Scientist: The target is a Roadblock/LAMTOR2 domain-containing protein from Nitrososphaerota.

Target sequence: MDFDKLFSDVLNLDPSIRYAAIQNNAGKIITGGFRENVVPILNDEDIQMMHYYASQRWQTRKNIEHKIGPAKYALAEYDKIKRISFPIDEKHLLMVTTEINSDHTNIIARVLELINNSKS

Starting minibinder sequence: QNWLDFALMNFGIDPEEFRRKAKSAHRKGEVTDAFLQRLAKEYAEENGQDYEDVLYYLRNWAKNQIEQ

Modelled complex:
């Protein structure tokens, strides 16, 4: 899977997408960045911390998948942004941040299609 | 920085031990990327962890200590 291509396709999917990044299971950022002209709300340490905790939260979802199946995505909606996480493969997550007014249902469906098509 | 301590503990690293080694190296002017690489290798081998993952978090720790 070409992570740089997936990252670029996701970031350009919709103008409401602020940020996309691919991380490993330890929370290490493989590739990612903000859409052009987006001013980050979180600083670099905040971003690193959020990727670390995203890996920890995803591990808890994996711990029960033998009973209820694999998690397909997770959404956290804040007052200012939406933060959406997706499993790419057994070792990687895709993290997406959007504007609060985004159509997250449509974005989620389209991101899942991009991930699935990247596996081919 | 509590989240970085938690990250180190996930790798089996005692954060106090690492801080003591880093303080000792700092007094000698020896906290370098080479120092972090050596410790990451030792910690990764001792705890059966991925070297690049451990090194990533040791570098994050060093960056945060400088940018206080």
């Amino acid at each position: 899977m070409d992570f740089d291509k997936l990252f670029s396709d996701v970031l350009n999917l919709d103008p409401s997408i602020r940020y996309a990044a691919i991380q490993n299971n330890a929370g290490k950022i493989i590739t990612g960045g903000f859409r052009e002209n987006v001013v980050p709300i979180l600083n670099d340490e905040d971003i690193q911390m959020m990727h670390y905790y995203a890996s920890q939260r995803w591990q808890t979802r994996k711990n029960i998948e033998h009973k209820i199946g694999p998690a397909k995505y997770a959404l956290a909606e804040y007052d200012k942004i939406k933060r959406i996480s997706f499993p790419i493969d057994e070792k990687h997550l895709l993290m997406v941040t959007t504007e609060i007014n985004s159509d997250h249902t449509n974005i989620i469906a389209r991101v899942l299609e991009l991930i699935n098509n990247s596996k081919s | 920085q509590n989240w970085l301590d938690f990250a180190l503990m996930n790798f089996g690293i005692d954060p106090e031990e690492f801080r003591r080694k880093a303080k000792s190296a700092h007094r000698k002017g020896e906290v370098t990327d080479a120092f972090l690489q050596r410790l990451a290798k030792e910690y990764a081998e001792e705890n059966g962890q991925d070297y690049e993952d451990v090194l990533y978090y040791l570098r994050n720790w060093a960056k945060n200590q400088i940018e206080q």

Colleague: Every structure and outcome here is a computed prediction, and none comes from measurement.

Scientist: What does Tyr57Gly do to the binder?

Colleague: It is predicted to be severely damaging. Tyr57, in helix 4, hydrogen-bonds to the backbone of target Ala26 and rests against that residue and target Tyr52. Glycine has no side chain for either job and tends to destabilize helices. The variant has no reliable binding pose, so the starting design remains the reference.

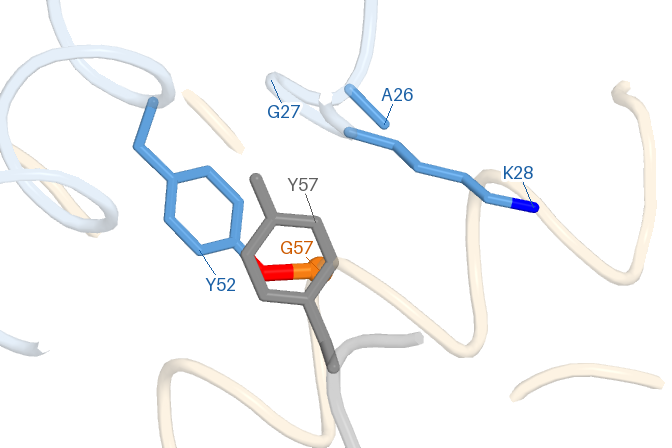
Tyr57Gly near target Ala26, Gly27, Lys28 and Tyr52, with the old side chain gray, the new one orange and target residues blue. These views use one predicted model apiece and draw its polar contacts as dashes; some don't hold up in repeat predictions, and the text doesn't count them.

Scientist: And Tyr57Leu?

Colleague: That is expected to reduce affinity, and it is dropped. Leucine is hydrophobic and suits a helix, but it lacks tyrosine's flat ring and the hydroxyl that can bond to target Ala26. Its own contacts are unknown because the pose is uncertain.

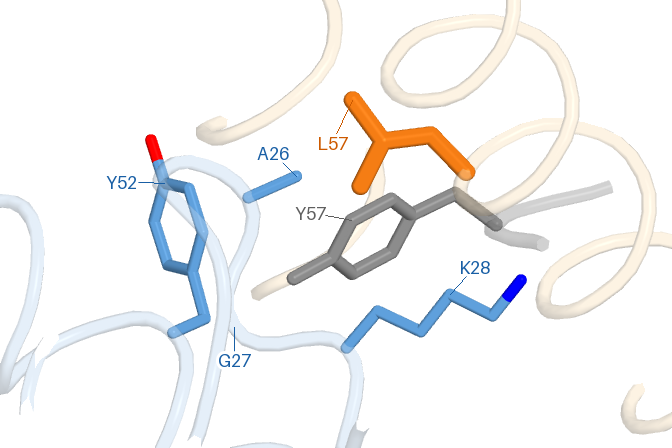
Tyr57Leu with target Ala26, Gly27, Lys28 and Tyr52.

Scientist: What about Phe6Arg, in helix 1?

Colleague: It is predicted to be tolerated. Phe6 lies against target Tyr52, and arginine keeps that contact while adding a hydrogen bond to target Tyr53. Burying part of a charged group may offset the new bond. With no net gain, the reference keeps Phe6.

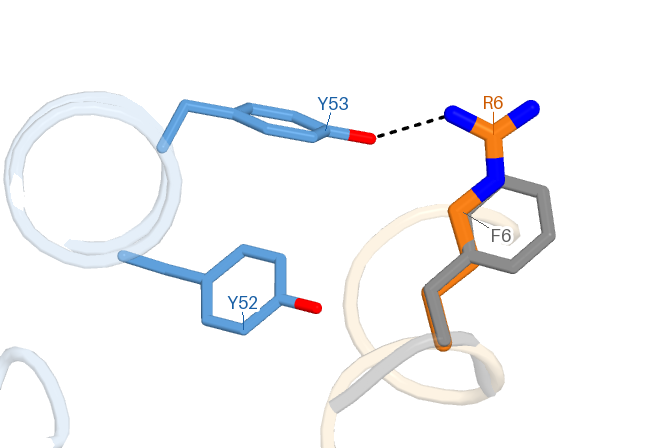
Phe6Arg with target Tyr52 and Tyr53.

Scientist: How does Tyr57Ile fare?

Colleague: This variant is predicted to bind more weakly and is set aside. Tyrosine's contacts with target Ala26 and Tyr52 give way to an unresolved pose. Together with the leucine result, that suggests hydrophobic bulk alone cannot replace tyrosine here.

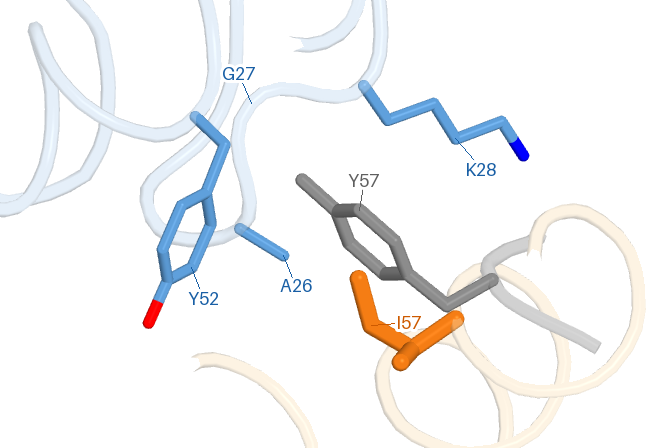
Tyr57Ile with target Ala26, Gly27, Lys28 and Tyr52.

Scientist: What happens with Asn60Leu?

Colleague: The modelled interface improves. Asn60, in helix 4, only grazes target Gln48, whereas leucine sits firmly against it. Glutamine has a polar tip, but its methylene groups offer a surface that leucine can plausibly cover, and leucine also favors a helix more than asparagine does. Although binder Phe6 loses its packing with target Tyr52, this variant becomes the reference.

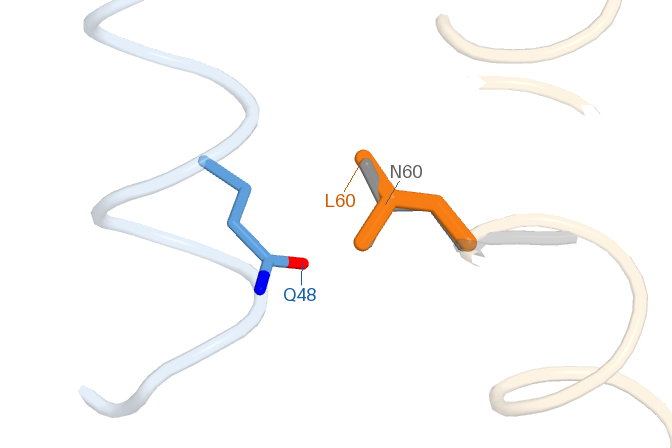
Asn60Leu with target Gln48.

Scientist: And Asn64Phe, a turn further along?

Colleague: It is expected to enhance affinity greatly. Asn64 touches only target Glu45, while the phenylalanine ring spreads across target Asp44, Glu45 and Gln48. Those residues are polar, yet their carbon portions can support a ring. The gain probably comes from covering more of that target helix, right beside binder Leu60. The reference now carries both Leu60 and Phe64.

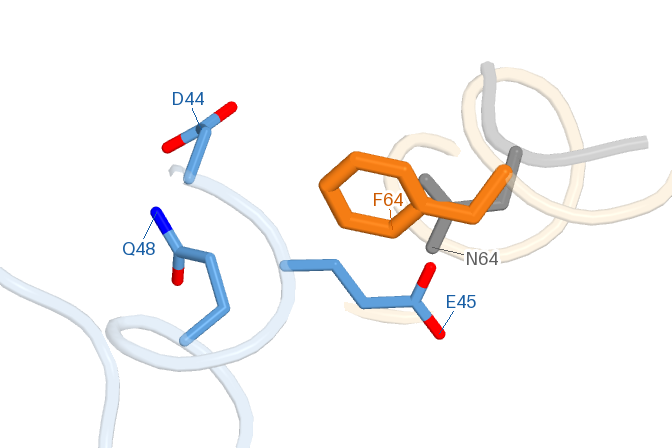
Asn64Phe with target Asp44, Glu45 and Gln48.

Scientist: Does Asp33Glu matter?

Colleague: It is predicted to be neutral. Neither side chain at this position in helix 3 makes a lasting contact with the target, and the charge is conserved. Asp33 stays.

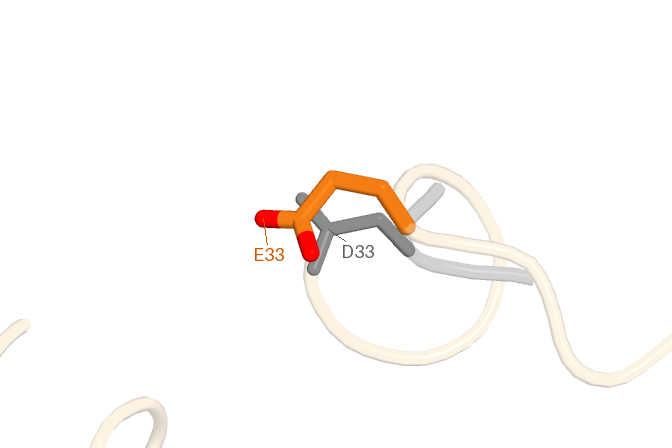
Asp33Glu, with no target residue close enough to be drawn.

Scientist: What about Tyr57Phe, Leu60Ile and Lys63Leu together?

Colleague: The modelled interface deteriorates sharply, and none is kept. Phe57 lies against target Ala26 and Gly27, but loses the backbone hydrogen bond and the contact with target Tyr52. Ile60 still meets target Gln48. Leu63 cannot form the salt bridge that Lys63 makes with target Asp44, and binder Phe64 leaves Asp44 too.

In helix 1, Phe6 regains its packing with target Tyr52, and Asn10 bonds to target Tyr52 and Gln56, without making up the difference. The lost polar interactions are a plausible cause, but no single substitution can be blamed.

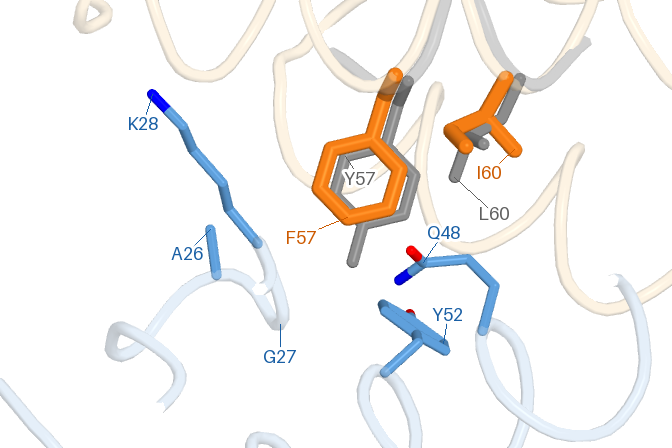
Tyr57Phe and Leu60Ile with target Ala26, Gly27, Lys28, Gln48 and Tyr52.

Scientist: What does Tyr56Phe do on its own?

Colleague: It is predicted to be damaging. In the reference, this helix 4 tyrosine leans on target Lys28 and hydrogen-bonds to target Gln48 and the backbone of target Ile29. Phenylalanine preserves the Lys28 contact but loses the bonds. Since only the hydroxyl is removed, that group appears to matter, probably by linking the target's loop and helix. Tyr56 is retained.

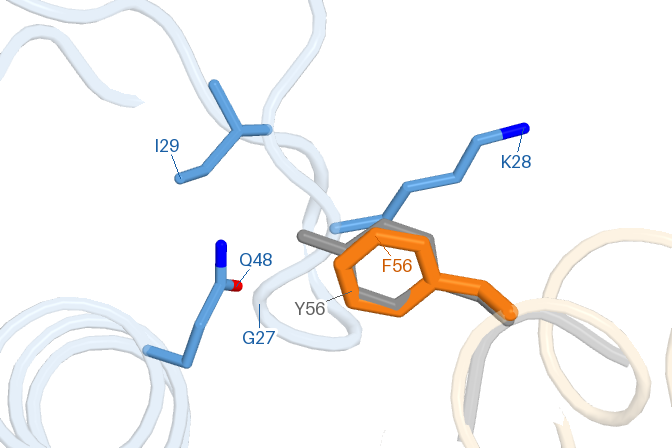
Tyr56Phe with target Gly27, Lys28, Ile29 and Gln48.

Scientist: And Glu45Lys, at the binder's own position 45?

Colleague: Predicted affinity is essentially unchanged. Unlike target Glu45, this residue in binder helix 3 takes no regular part in the interface, and neither does its replacement. The charge reversal is not adopted.

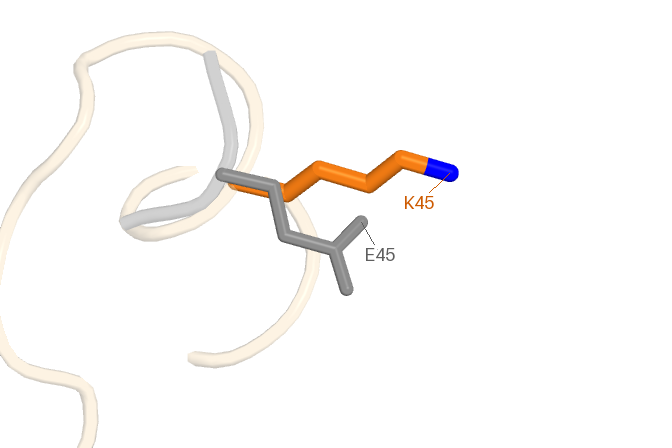
Binder Glu45Lys, with no target residue close enough to be drawn.

Scientist: How about combining Phe11His, Asp53Gln and Leu60Ser?

Colleague: That variant is predicted to bind much more weakly. Phe11, in helix 1, brushes target Ala26, and histidine makes no persistent contact. In helix 4, Gln53 stays against Ala26 but lacks the hydrogen bond from Asp53 to target Asn24, while the small Ser60 hardly reaches target Gln48.

Elsewhere, binder Trp3 loses its packing with target Glu45, Tyr56 its bond to target Ile29, and Lys63 its salt bridge. Binder Asn10 gains a bond to target Tyr52, and Tyr56 a contact with target Gly27. Losing Leu60 probably contributes, given its earlier benefit, but the effects cannot be separated. The reference stands.

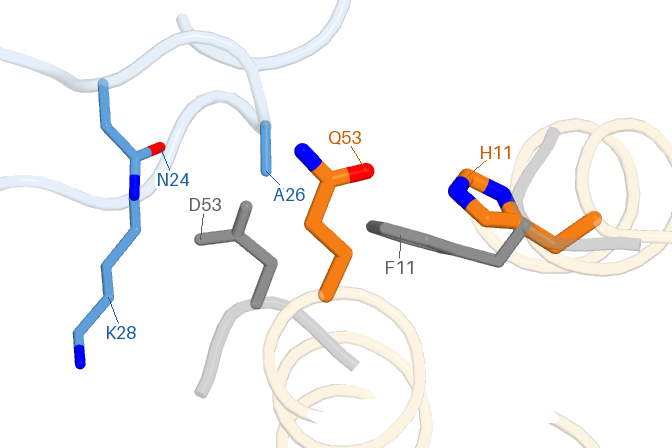
Asp53Gln and Phe11His with target Asn24, Ala26 and Lys28.

Scientist: What of Phe6Gly, Lys63Asn and Phe64Pro?

Colleague: Together they are expected to reduce affinity drastically, and they are discarded. Phe6 has a backbone hydrogen bond to target Tyr52 in the reference, whereas Gly6 scarcely meets that residue. Asn63 gives up the salt bridge to target Asp44, and Pro64 loses the ring's contacts with target Asp44, Glu45 and Gln48. Binder Ile66 comes to rest on Glu45 instead. Proline may also distort helix 4, though its share of the harm is not isolated.

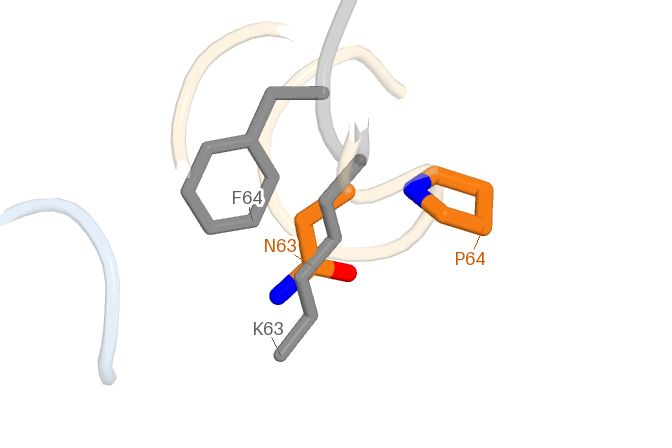
Phe64Pro and Lys63Asn, with the old binder laid onto the new pose and no target residue close enough to be drawn.

Scientist: And Gln1Met, Val31Leu and Asp53Asn?

Colleague: This combination is predicted to be advantageous and becomes the reference. Positions 1 and 31 lie in loops and have no stable target contact before or after. Asn53 does what Asp53 does, bonding to target Asn24 and lying against target Ala26, so the contacts do not explain the gain. A neutral amide may be easier to bury than a carboxylate, but the loop substitutions could equally contribute.

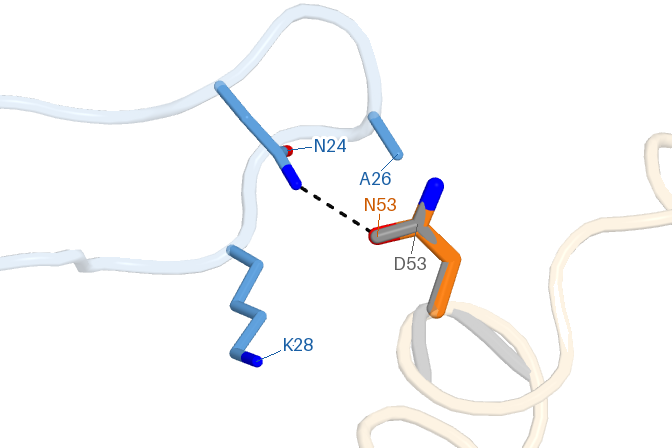
Asp53Asn with target Asn24, Ala26 and Lys28.

Scientist: What does Lys21Leu change?

Colleague: The modelled interface is about as good as before. Neither lysine nor leucine engages the target from this spot in helix 2, so the added hydrophobicity has no target surface to cover. Lys21 remains.

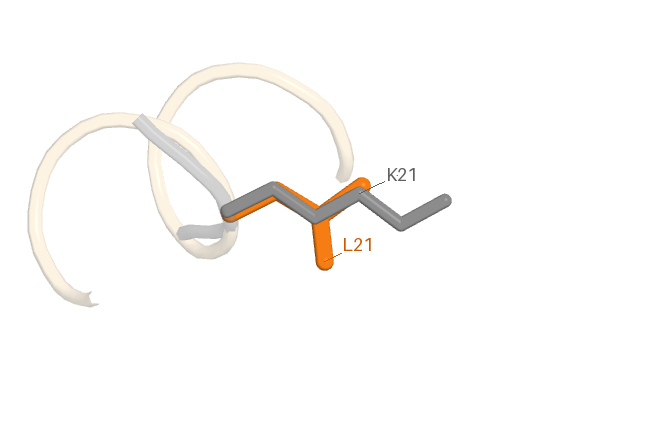
Lys21Leu, with no target residue close enough to be drawn.

Scientist: How does Tyr57Glu compare with the reference?

Colleague: It is predicted to be highly damaging and is rejected. Tyrosine's hydrogen bond to target Ala26 and its packing with Ala26 and Tyr52 disappear, and glutamate forms nothing lasting in their place. Being polar is apparently no more sufficient than being hydrophobic. The site seems to suit a ring that holds a hydrogen-bonding group at the proper distance.

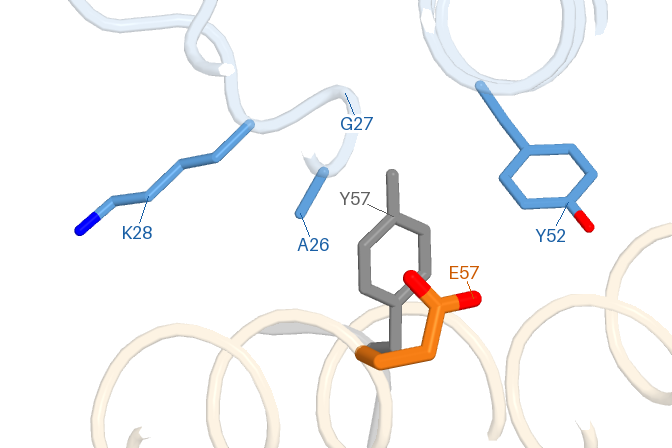
Tyr57Glu with target Ala26, Gly27, Lys28 and Tyr52.

Scientist: And Leu39Lys?

Colleague: It is predicted to be tolerated, without benefit. Position 39, in helix 3, holds no contact with the target in either form. The reference keeps its leucine.

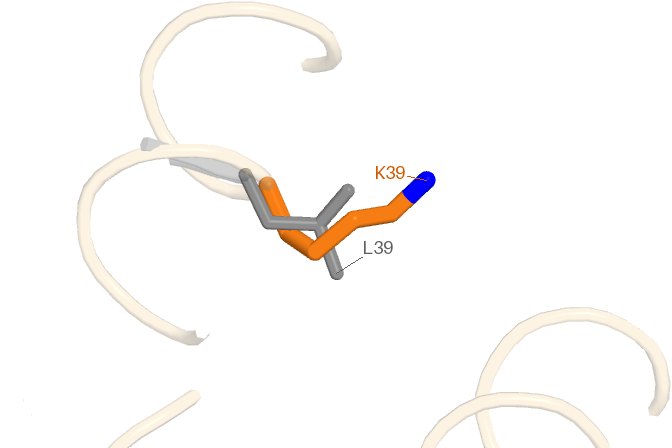
Leu39Lys, with no target residue close enough to be drawn.

Scientist: What about Lys23Arg?

Colleague: Affinity is expected to stay much the same. One positive side chain replaces another in helix 2, and neither settles against the target. Lys23 is kept.

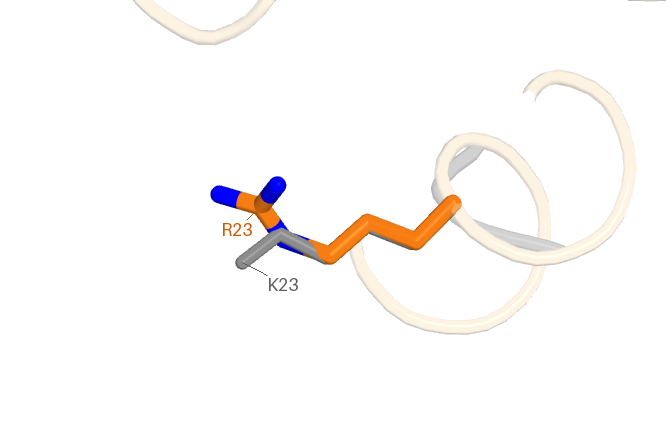
Lys23Arg, with no target residue close enough to be drawn.

Scientist: What does binder Glu45Lys do in the present reference?

Colleague: It is again predicted to be neutral. The position still has no consistent partner on the target, whichever charge it carries, and the glutamate stays.

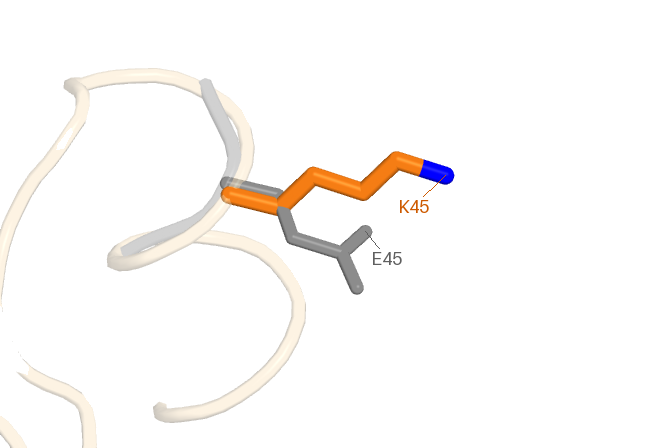
Binder Glu45Lys, with no target residue near enough to be shown.

Scientist: And Asn2Ser?

Colleague: The variant is predicted to bind about as tightly as the reference, so it is not carried forward. Both are small polar residues in the N-terminal loop, and neither holds on to the target.

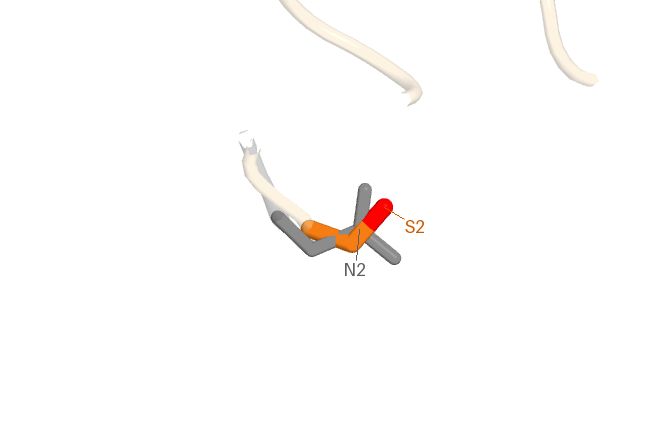
Asn2Ser, with no target residue close enough to be drawn.

Scientist: Which design comes out best overall?

Colleague: The one carrying Gln1Met, Val31Leu, Asp53Asn, Asn60Leu and Asn64Phe. It is predicted to bind far more tightly than the starting design, and its interface is modelled with confidence.

Final sequence: MNWLDFALMNFGIDPEEFRRKAKSAHRKGELTDAFLQRLAKEYAEENGQDYENVLYYLRLWAKFQIEQ

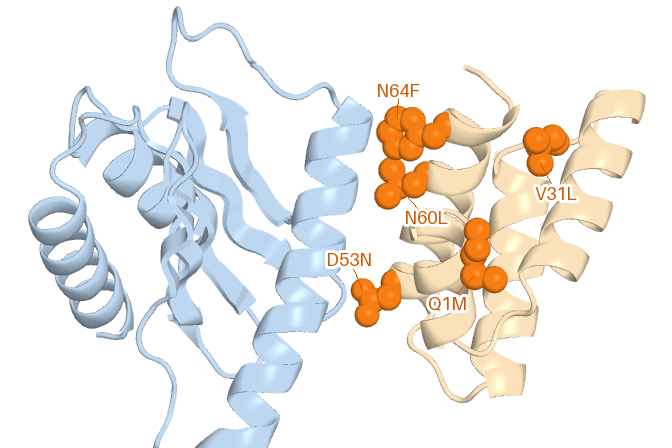
The final complex, with the target pale blue, the binder pale orange and the side chains that differ from the start as orange spheres.

Scientist: So what does this target want from a binder?

Colleague: The predictions favor an interface carried by binder helices 4 and 1. In helix 4, they favor tyrosines at 56 and 57, combining ring packing with hydrogen bonds to the backbone of the target loop from Ala26 to Ile29. They also favor hydrophobic cover for the target helix, with leucine at 60 against Gln48 and phenylalanine at 64 across Asp44, Glu45 and Gln48.

The best design also has Asn53 bonding to target Asn24 and Lys63 pairing with target Asp44, although neither position is varied alone. In helix 1, Trp3 bonds to target Glu45 and nestles among Glu45, Gln48, Met49, Tyr52 and Tyr53, while Ala7 lies against target Tyr52. No variant tests alternatives to those two.

The predictions argue against removing the hydroxyl at 56, or putting glycine, an aliphatic residue or glutamate at 57. Combinations that give up Lys63 along with Leu60 or Phe64 also fare badly, and single substitutions away from the interface offer no predicted gain.